The target is a mercuric ion binding protein from Aquisalimonas: MKTFTTNAVLATLIGLSWAAAAQGAERTVTLEVEGMTCVTCPYMVEQSLKGVDGVVDASASMETGTAEVTFDDKRAEVEALTSATANAGFPSRVHE

The starting binder is a nanobody, numbered sequentially rather than by an antibody scheme: QVQLQESGGGSVQAGGSLKLSCAASGRPISTYPMGWFRQAPGQDREFVATIDIDGSTYYADSVKGRFTISRDNAKNTGYLQMNSLKPEDTAVYYCAAEVTDDDGSGGPQMYWGQGTQVTVSS

Predicted structure:
Amino acid sequence: MKTFTTNAVLATLIGLSWAAAAQGAERTVTLEVEGMTCVTCPYMVEQSLKGVDGVVDASASMETGTAEVTFDDKRAEVEALTSATANAGFPSRVHE
Amino acid sequence: QVQLQESGGGSVQAGGSLKLSCAASGRPISTYPMGWFRQAPGQDREFVATIDIDGSTYYADSVKGRFTISRDNAKNTGYLQMNSLKPEDTAVYYCAAEVTDDDGSGGPQMYWGQGTQVTVSS
Repeated sequence: MKTFTTNAVLATLIGLSWAAAAQGAERTVTLEVEGMTCVTCPYMVEQSLKGVDGVVDASASMETGTAEVTFDDKRAEVEALTSATANAGFPSRVHE
Repeated sequence: QVQLQESGGGSVQAGGSLKLSCAASGRPISTYPMGWFRQAPGQDREFVATIDIDGSTYYADSVKGRFTISRDNAKNTGYLQMNSLKPEDTAVYYCAAEVTDDDGSGGPQMYWGQGTQVTVSS
């Protein structure tokens, strides 16, 4: 008499619950950035922002005096963004 | 004062290469920082690369490893070597200089060329 072993051992599909780890939302804000008056200034602003944990992308425009920052809003807050640019020598504030 | 004239733009297939030139006049290119910026339709002019007086170079993350900025002081000309081009590199490319004029009392001023079109087809 043959007994069938249960094939229900693959209950390790728990990994799907971690697809909900995408619950962090990418948020984009525009900062008004002061003092971008040099050819290297946009680079310095972008690097300061990209140094903040949770920032996905940063793009500075010296033409408009702004930076667009995309970040995971569970890891980064806007105050960390404006502090980073200020510490690099570029005071900024959120564009409302 | 400084005048900048870009050249070397054109159309190329994805994966191709182009070398842009920025002929400068008025002041020796060795005495001021210069850079390349680009503008795609409907977007702000974005930073691409700079070279400082001491020869230090800086690149946007989107072009790092593919683009190389340089200059030839004897020819008073800056360059942007663009390799492994992608369709998203399609833009008008501007060279820029940060120069302090003799006749003024102010700090550095930005000078721009007229731009050269780069088109990358897939």

The site includes the target's loop residues Cys38, Val39 and Met62 and its helical residues Thr40, Pro42 and Tyr43. Binder Phe37, Thr50, Glu98 and Met110 surround target Val39, while binder Phe47 and Tyr58 meet target Tyr43. Binder Asp44, Arg45 and Asp61 add polar contacts. All structures and binding effects described here are computed, not measured.

## Step 1: positions 33 and 58

Mutating binder Pro33 to Val and Tyr58 to Pro is strongly disfavored by the calculation. In the starting design, our first reference, Pro33 in CDR1 grazes target Val39, and Tyr58 in CDR2 rests against target Thr40 and Tyr43. The variant cannot be placed reliably, so its contacts offer no explanation.

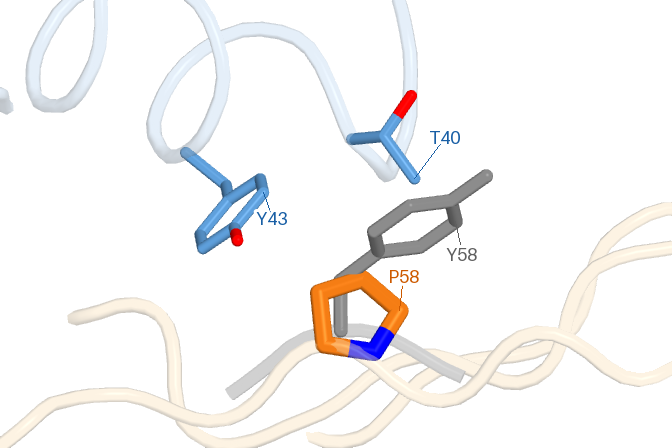
Tyr58 to Pro beside target Thr40 and Tyr43, with the old side chain gray, the new one orange and target residues blue. In every panel, a dashed line is a polar contact in that particular model; the description keeps to bonds found in a majority of the models.

## Step 2: positions 50 and 58

Thr50 to Ser with Tyr58 to Pro is favored, and both enter the reference. Thr50 lies against target Val39 and hydrogen-bonds to target Thr40, whereas serine only brushes them. Pro58 keeps contact with target Tyr43 but loses Thr40. These reduced contacts do not explain the gain, though Pro58 is evidently tolerated in this setting.

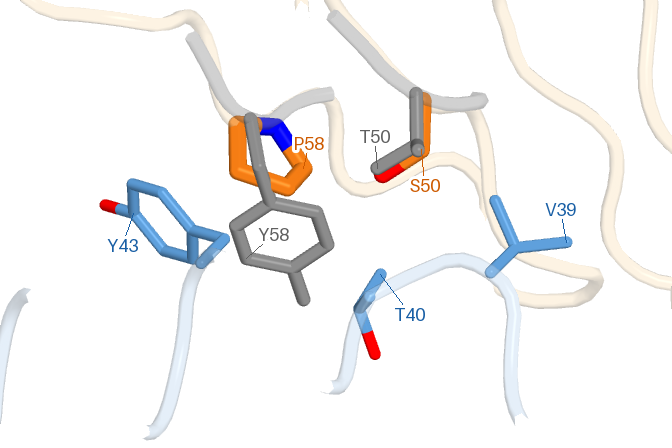
Tyr58 to Pro and Thr50 to Ser, with target Val39, Thr40 and Tyr43.

## Step 3: positions 58 and 96

Pro58 to Ile with Ala96 to Arg is heavily disfavored. Pro58 contacts target Tyr43, and Ala96 in CDR3 just reaches target Val39. No dependable complex emerges, perhaps because a long, charged arginine fits poorly beside that nonpolar valine.

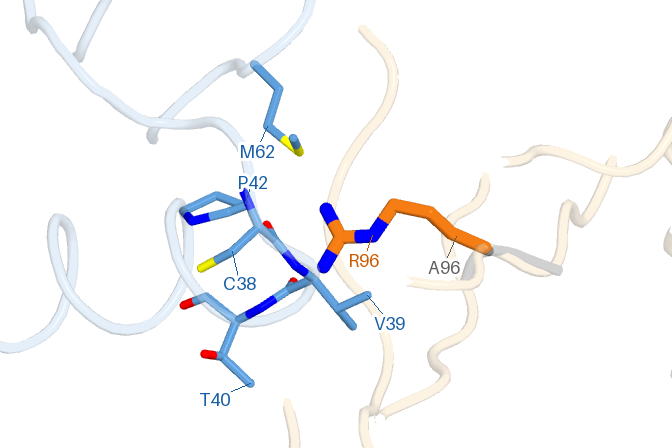
Ala96 to Arg, overlaid on the reference pose near target Cys38, Val39 and Met62.

## Step 4: positions 35 and 59

Gly35 to Glu and Tyr59 to Met are strongly disfavored together, leaving the binder's placement uncertain. The original residues lightly touch target Val39 and Tyr43, respectively. Glycine has no side chain, so glutamate may force both bulk and charge into a tight space.

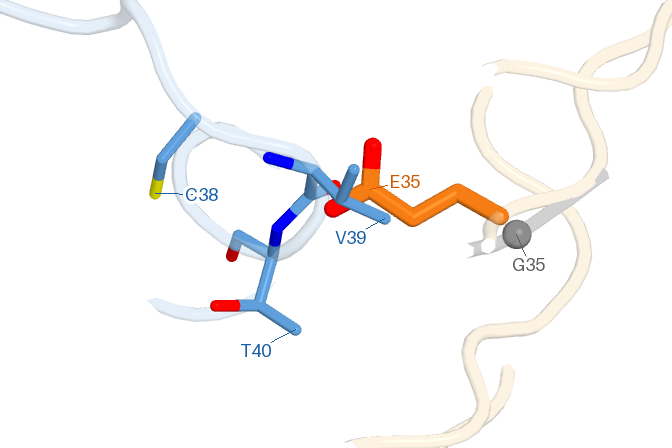
Gly35 to Glu, overlaid on the reference pose near target Cys38, Val39 and Thr40.

## Step 5: positions 50 and 98

Ser50 to Thr with Glu98 to Arg is sharply disfavored. Glu98 lies against target Cys38 and Val39 and hydrogen-bonds to the latter's backbone, while the variant has no trustworthy pose. Since the starting design accommodates Thr50, suspicion falls on arginine, whose side chain cannot accept that bond.

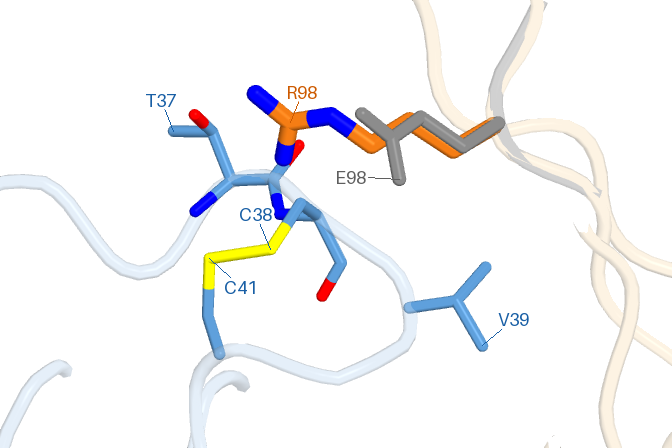
Glu98 to Arg, overlaid on the reference pose near target Cys38, Val39 and Cys41.

## Step 6: positions 58 and 98

Changing Pro58 to Leu and Glu98 to Tyr is strongly disfavored. The mutations alter the contacts with target Tyr43 and Val39 at once, and no clear binding mode remains. A rigid aromatic ring may be unable to reproduce glutamate's bond to the target backbone.

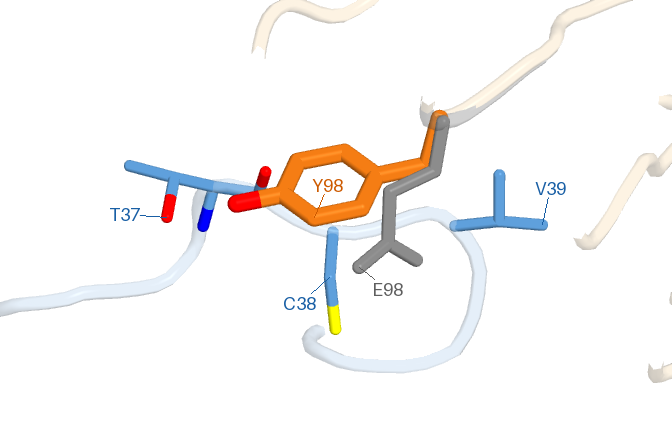
Glu98 to Tyr, overlaid on the reference pose near target Thr37, Cys38 and Val39.

## Step 7: positions 35 and 58

Gly35 to Met with Pro58 to Leu is disfavored by a wide margin, with no reliable pose. Methionine may crowd target Val39, which glycine only skims, or leucine may fit target Tyr43 less well than proline does.

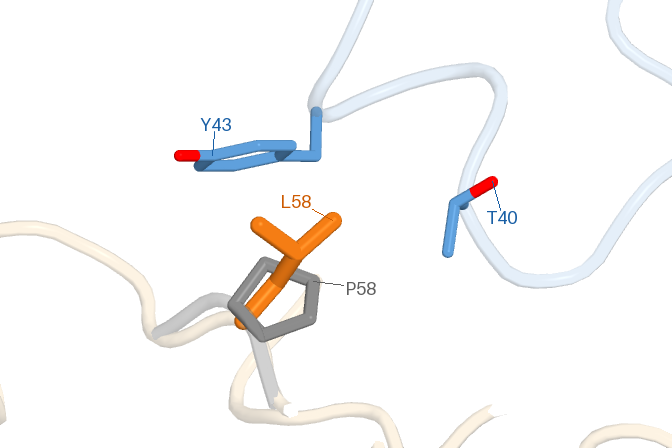
Pro58 to Leu, overlaid on the reference pose near target Thr40 and Tyr43.

## Step 8: positions 33 and 59

Pro33 to Asn with Tyr59 to Thr is essentially neutral, so the reference stands. Both positions keep their glancing contacts, with target Val39 and Tyr43 respectively, and binder Pro58 gains contact with target Thr40. These peripheral positions appear to tolerate modest polar side chains.

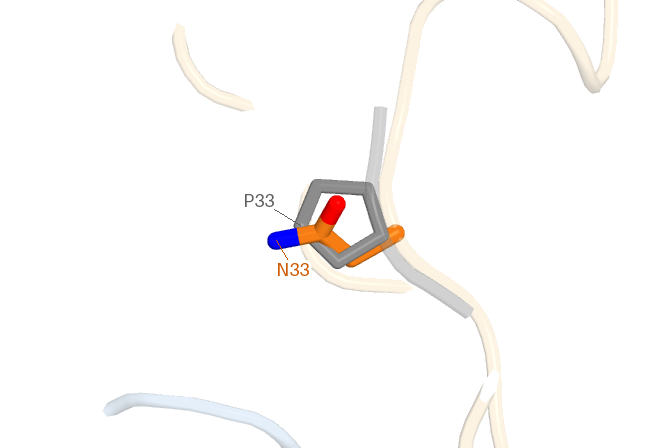
Pro33 to Asn, with no target residue near enough to be drawn.

## Step 9: positions 98 and 107

Glu98 to Asp with Gly107 to Pro is favored by the calculation, and both are carried forward. Aspartate preserves the packing against target Cys38 and Val39 and the backbone hydrogen bond. Position 107 makes no lasting target contact before or after. The shorter acid may hold its bond with less flexibility, or proline may stiffen CDR3, but their contributions cannot be separated.

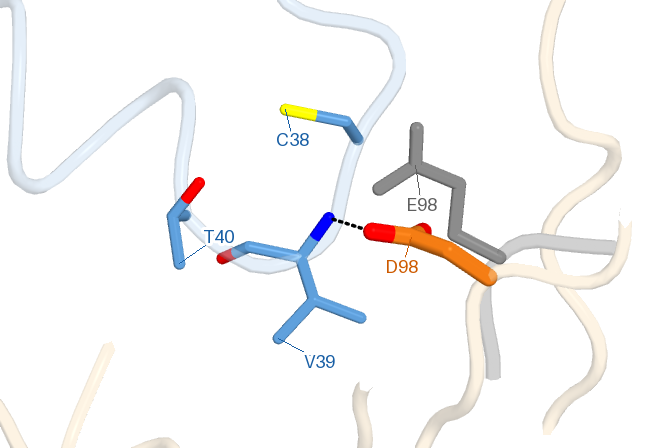
Glu98 to Asp, with target Cys38, Val39 and Thr40.

## Step 10: positions 35 and 110

Gly35 to Leu with Met110 to Ile is heavily disfavored, and the pose becomes uncertain. Met110 spreads across target Thr37, Cys38, Val39 and Met62, a surface that shorter, branched isoleucine may not cover. Leucine also adds bulk beside target Val39.

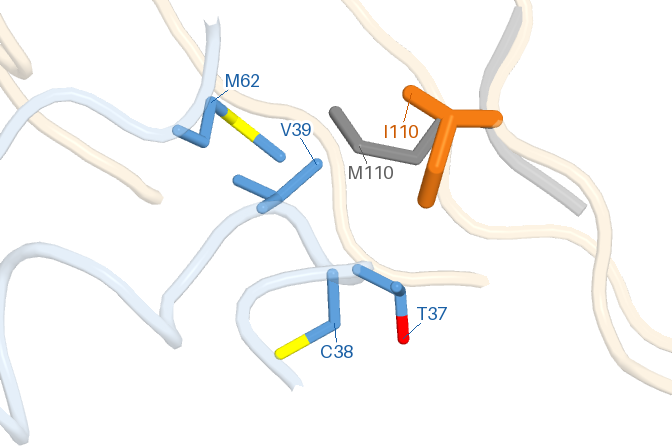
Met110 to Ile, overlaid on the reference pose near target Thr37, Cys38, Val39 and Met62.

## Step 11: positions 97 and 98

Mutating Ala97 to Phe and Asp98 to Ile is strongly disfavored, yielding no convincing complex. Isoleucine's side chain cannot make aspartate's hydrogen bond to target Val39. Phenylalanine may also distort the base of CDR3, where alanine hardly meets that valine.

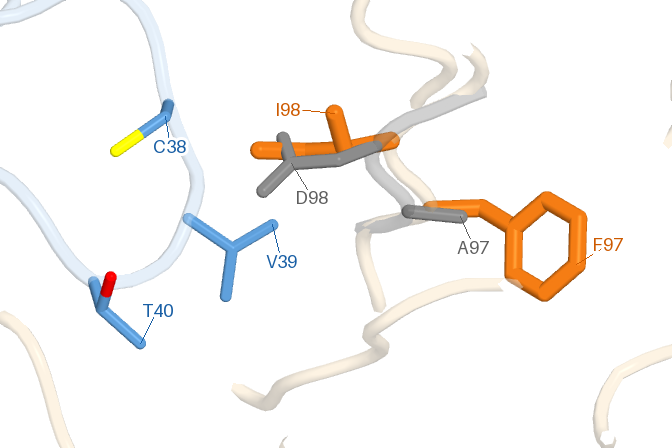
Asp98 to Ile and Ala97 to Phe, overlaid on the reference pose near target Cys38, Val39 and Thr40.

## Step 12: positions 50 and 98

Ser50 to Tyr with Asp98 to His is sharply disfavored and cannot be positioned reliably. Tyrosine probably overfills serine's space beside target Val39 and Thr40, while histidine may lack the geometry for aspartate's bond to the target backbone.

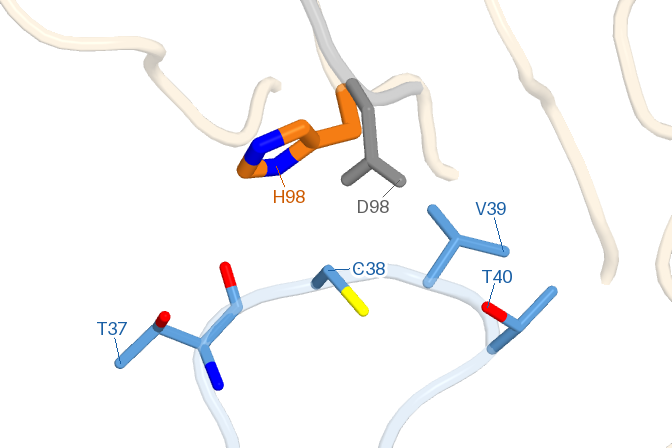
Asp98 to His, overlaid on the reference pose near target Cys38, Val39 and Thr40.

## Step 13: positions 35 and 59

Gly35 to Arg with Tyr59 to Trp is strongly disfavored. Light contacts with target Val39 and Tyr43 give way to an unresolved interface. Every variant that enlarges position 35 fares this badly, suggesting limited room, although each carries a second mutation.

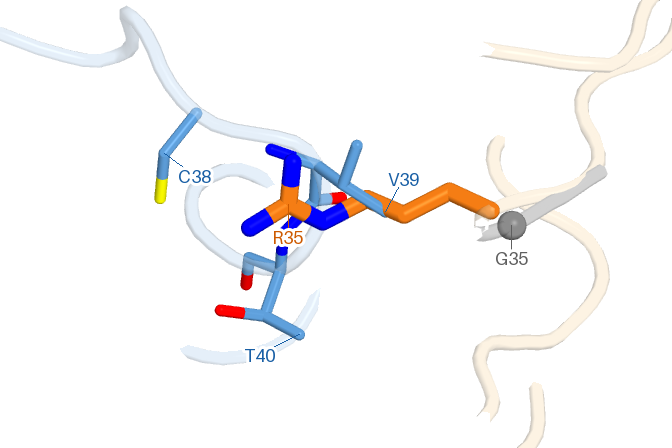
Gly35 to Arg, overlaid on the reference pose near target Cys38, Val39 and Thr40.

## Step 14: positions 58 and 98

Pro58 to Lys with Asp98 to Asn is greatly disfavored, with no settled pose. Asparagine resembles aspartate in shape, so charge may matter for the bond to target Val39. Alternatively, lysine may be a poor partner for target Tyr43.

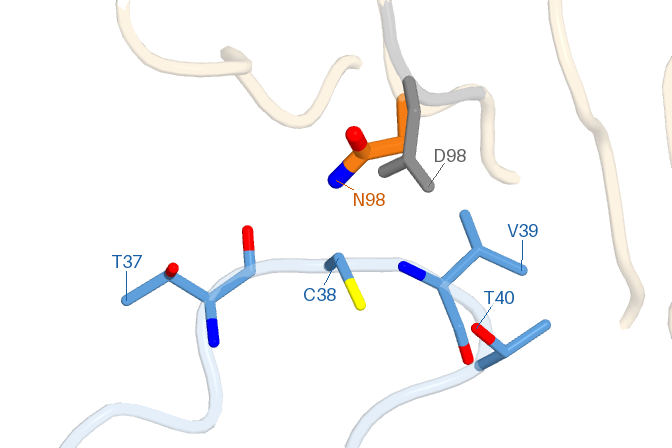
Asp98 to Asn, overlaid on the reference pose near target Cys38, Val39 and Thr40.

## Step 15: positions 33 and 58

Pro33 to Val with Pro58 to Tyr is favored and becomes the reference. Pro33 has no persistent target contact by this stage, whereas valine nestles against target Val39. The restored tyrosine covers target Thr40 as well as Tyr43, and binder Ser50 now hydrogen-bonds to that threonine. Fuller packing plausibly explains the gain. Val33 also appears in the disfavored step 1, so its effect may depend on its partners.

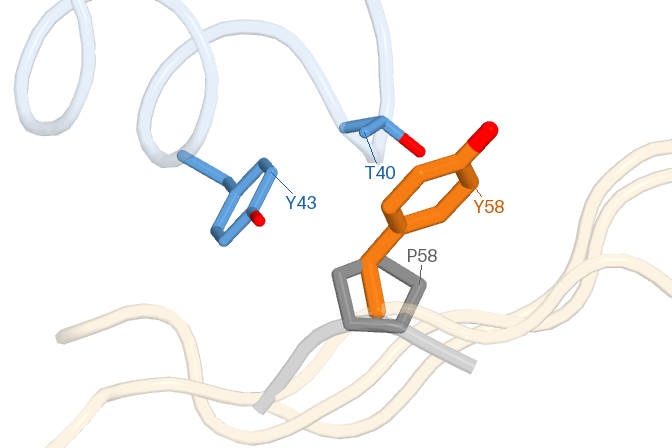
Pro58 to Tyr, with target Thr40 and Tyr43.

## Step 16: positions 50 and 98

Ser50 to Leu with Asp98 to Phe is strongly disfavored, leaving no credible placement. Neither hydrocarbon side chain can supply the original hydrogen bonds, to target Thr40 and Val39 respectively, which probably contributes.

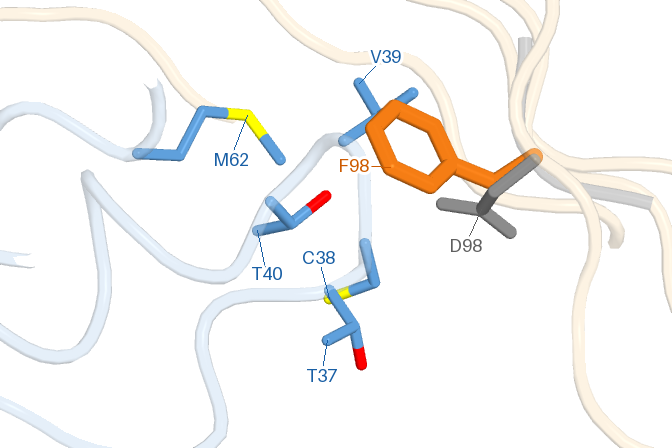
Asp98 to Phe, overlaid on the reference pose near target Cys38, Val39 and Met62.

## The resulting design

The best design comes from step 15: QVQLQESGGGSVQAGGSLKLSCAASGRPISTYVMGWFRQAPGQDREFVASIDIDGSTYYADSVKGRFTISRDNAKNTGYLQMNSLKPEDTAVYYCAADVTDDDGSGPPQMYWGQGTQVTVSS

It carries Pro33 to Val, Thr50 to Ser, Glu98 to Asp and Gly107 to Pro. The calculation favors it far above the start and models its interface with confidence.

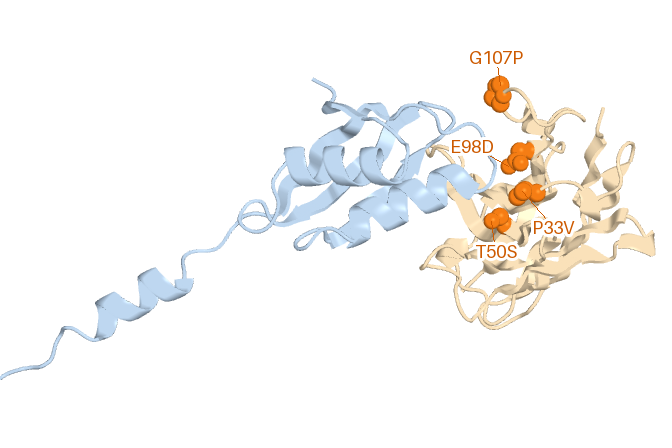
The final complex, with the target pale blue, the binder pale orange and side chains that differ from the start as orange spheres.

The predictions favor a binder that surrounds target Val39 with nonpolar side chains, here Val33, Phe37 and Met110. The last two join binder Trp112 against target Met62, while aromatic Phe47 and Tyr58 cover target Tyr43. Proline can also serve at 58.

The favored polar groups are an acid at binder position 98 for the target's Val39 backbone and a small hydroxyl side chain at 50 for target Thr40. Binder framework contacts persist but go untested: Asp44 with target Ser61 and Thr64, Arg45 with target Glu63, and Asp61 in a salt bridge with target Lys50.

As far as paired mutations can show, the predictions argue against bulk at binder positions 35, 50, 96 and 97, against replacing Met110 with isoleucine, and against losing the acid at 98.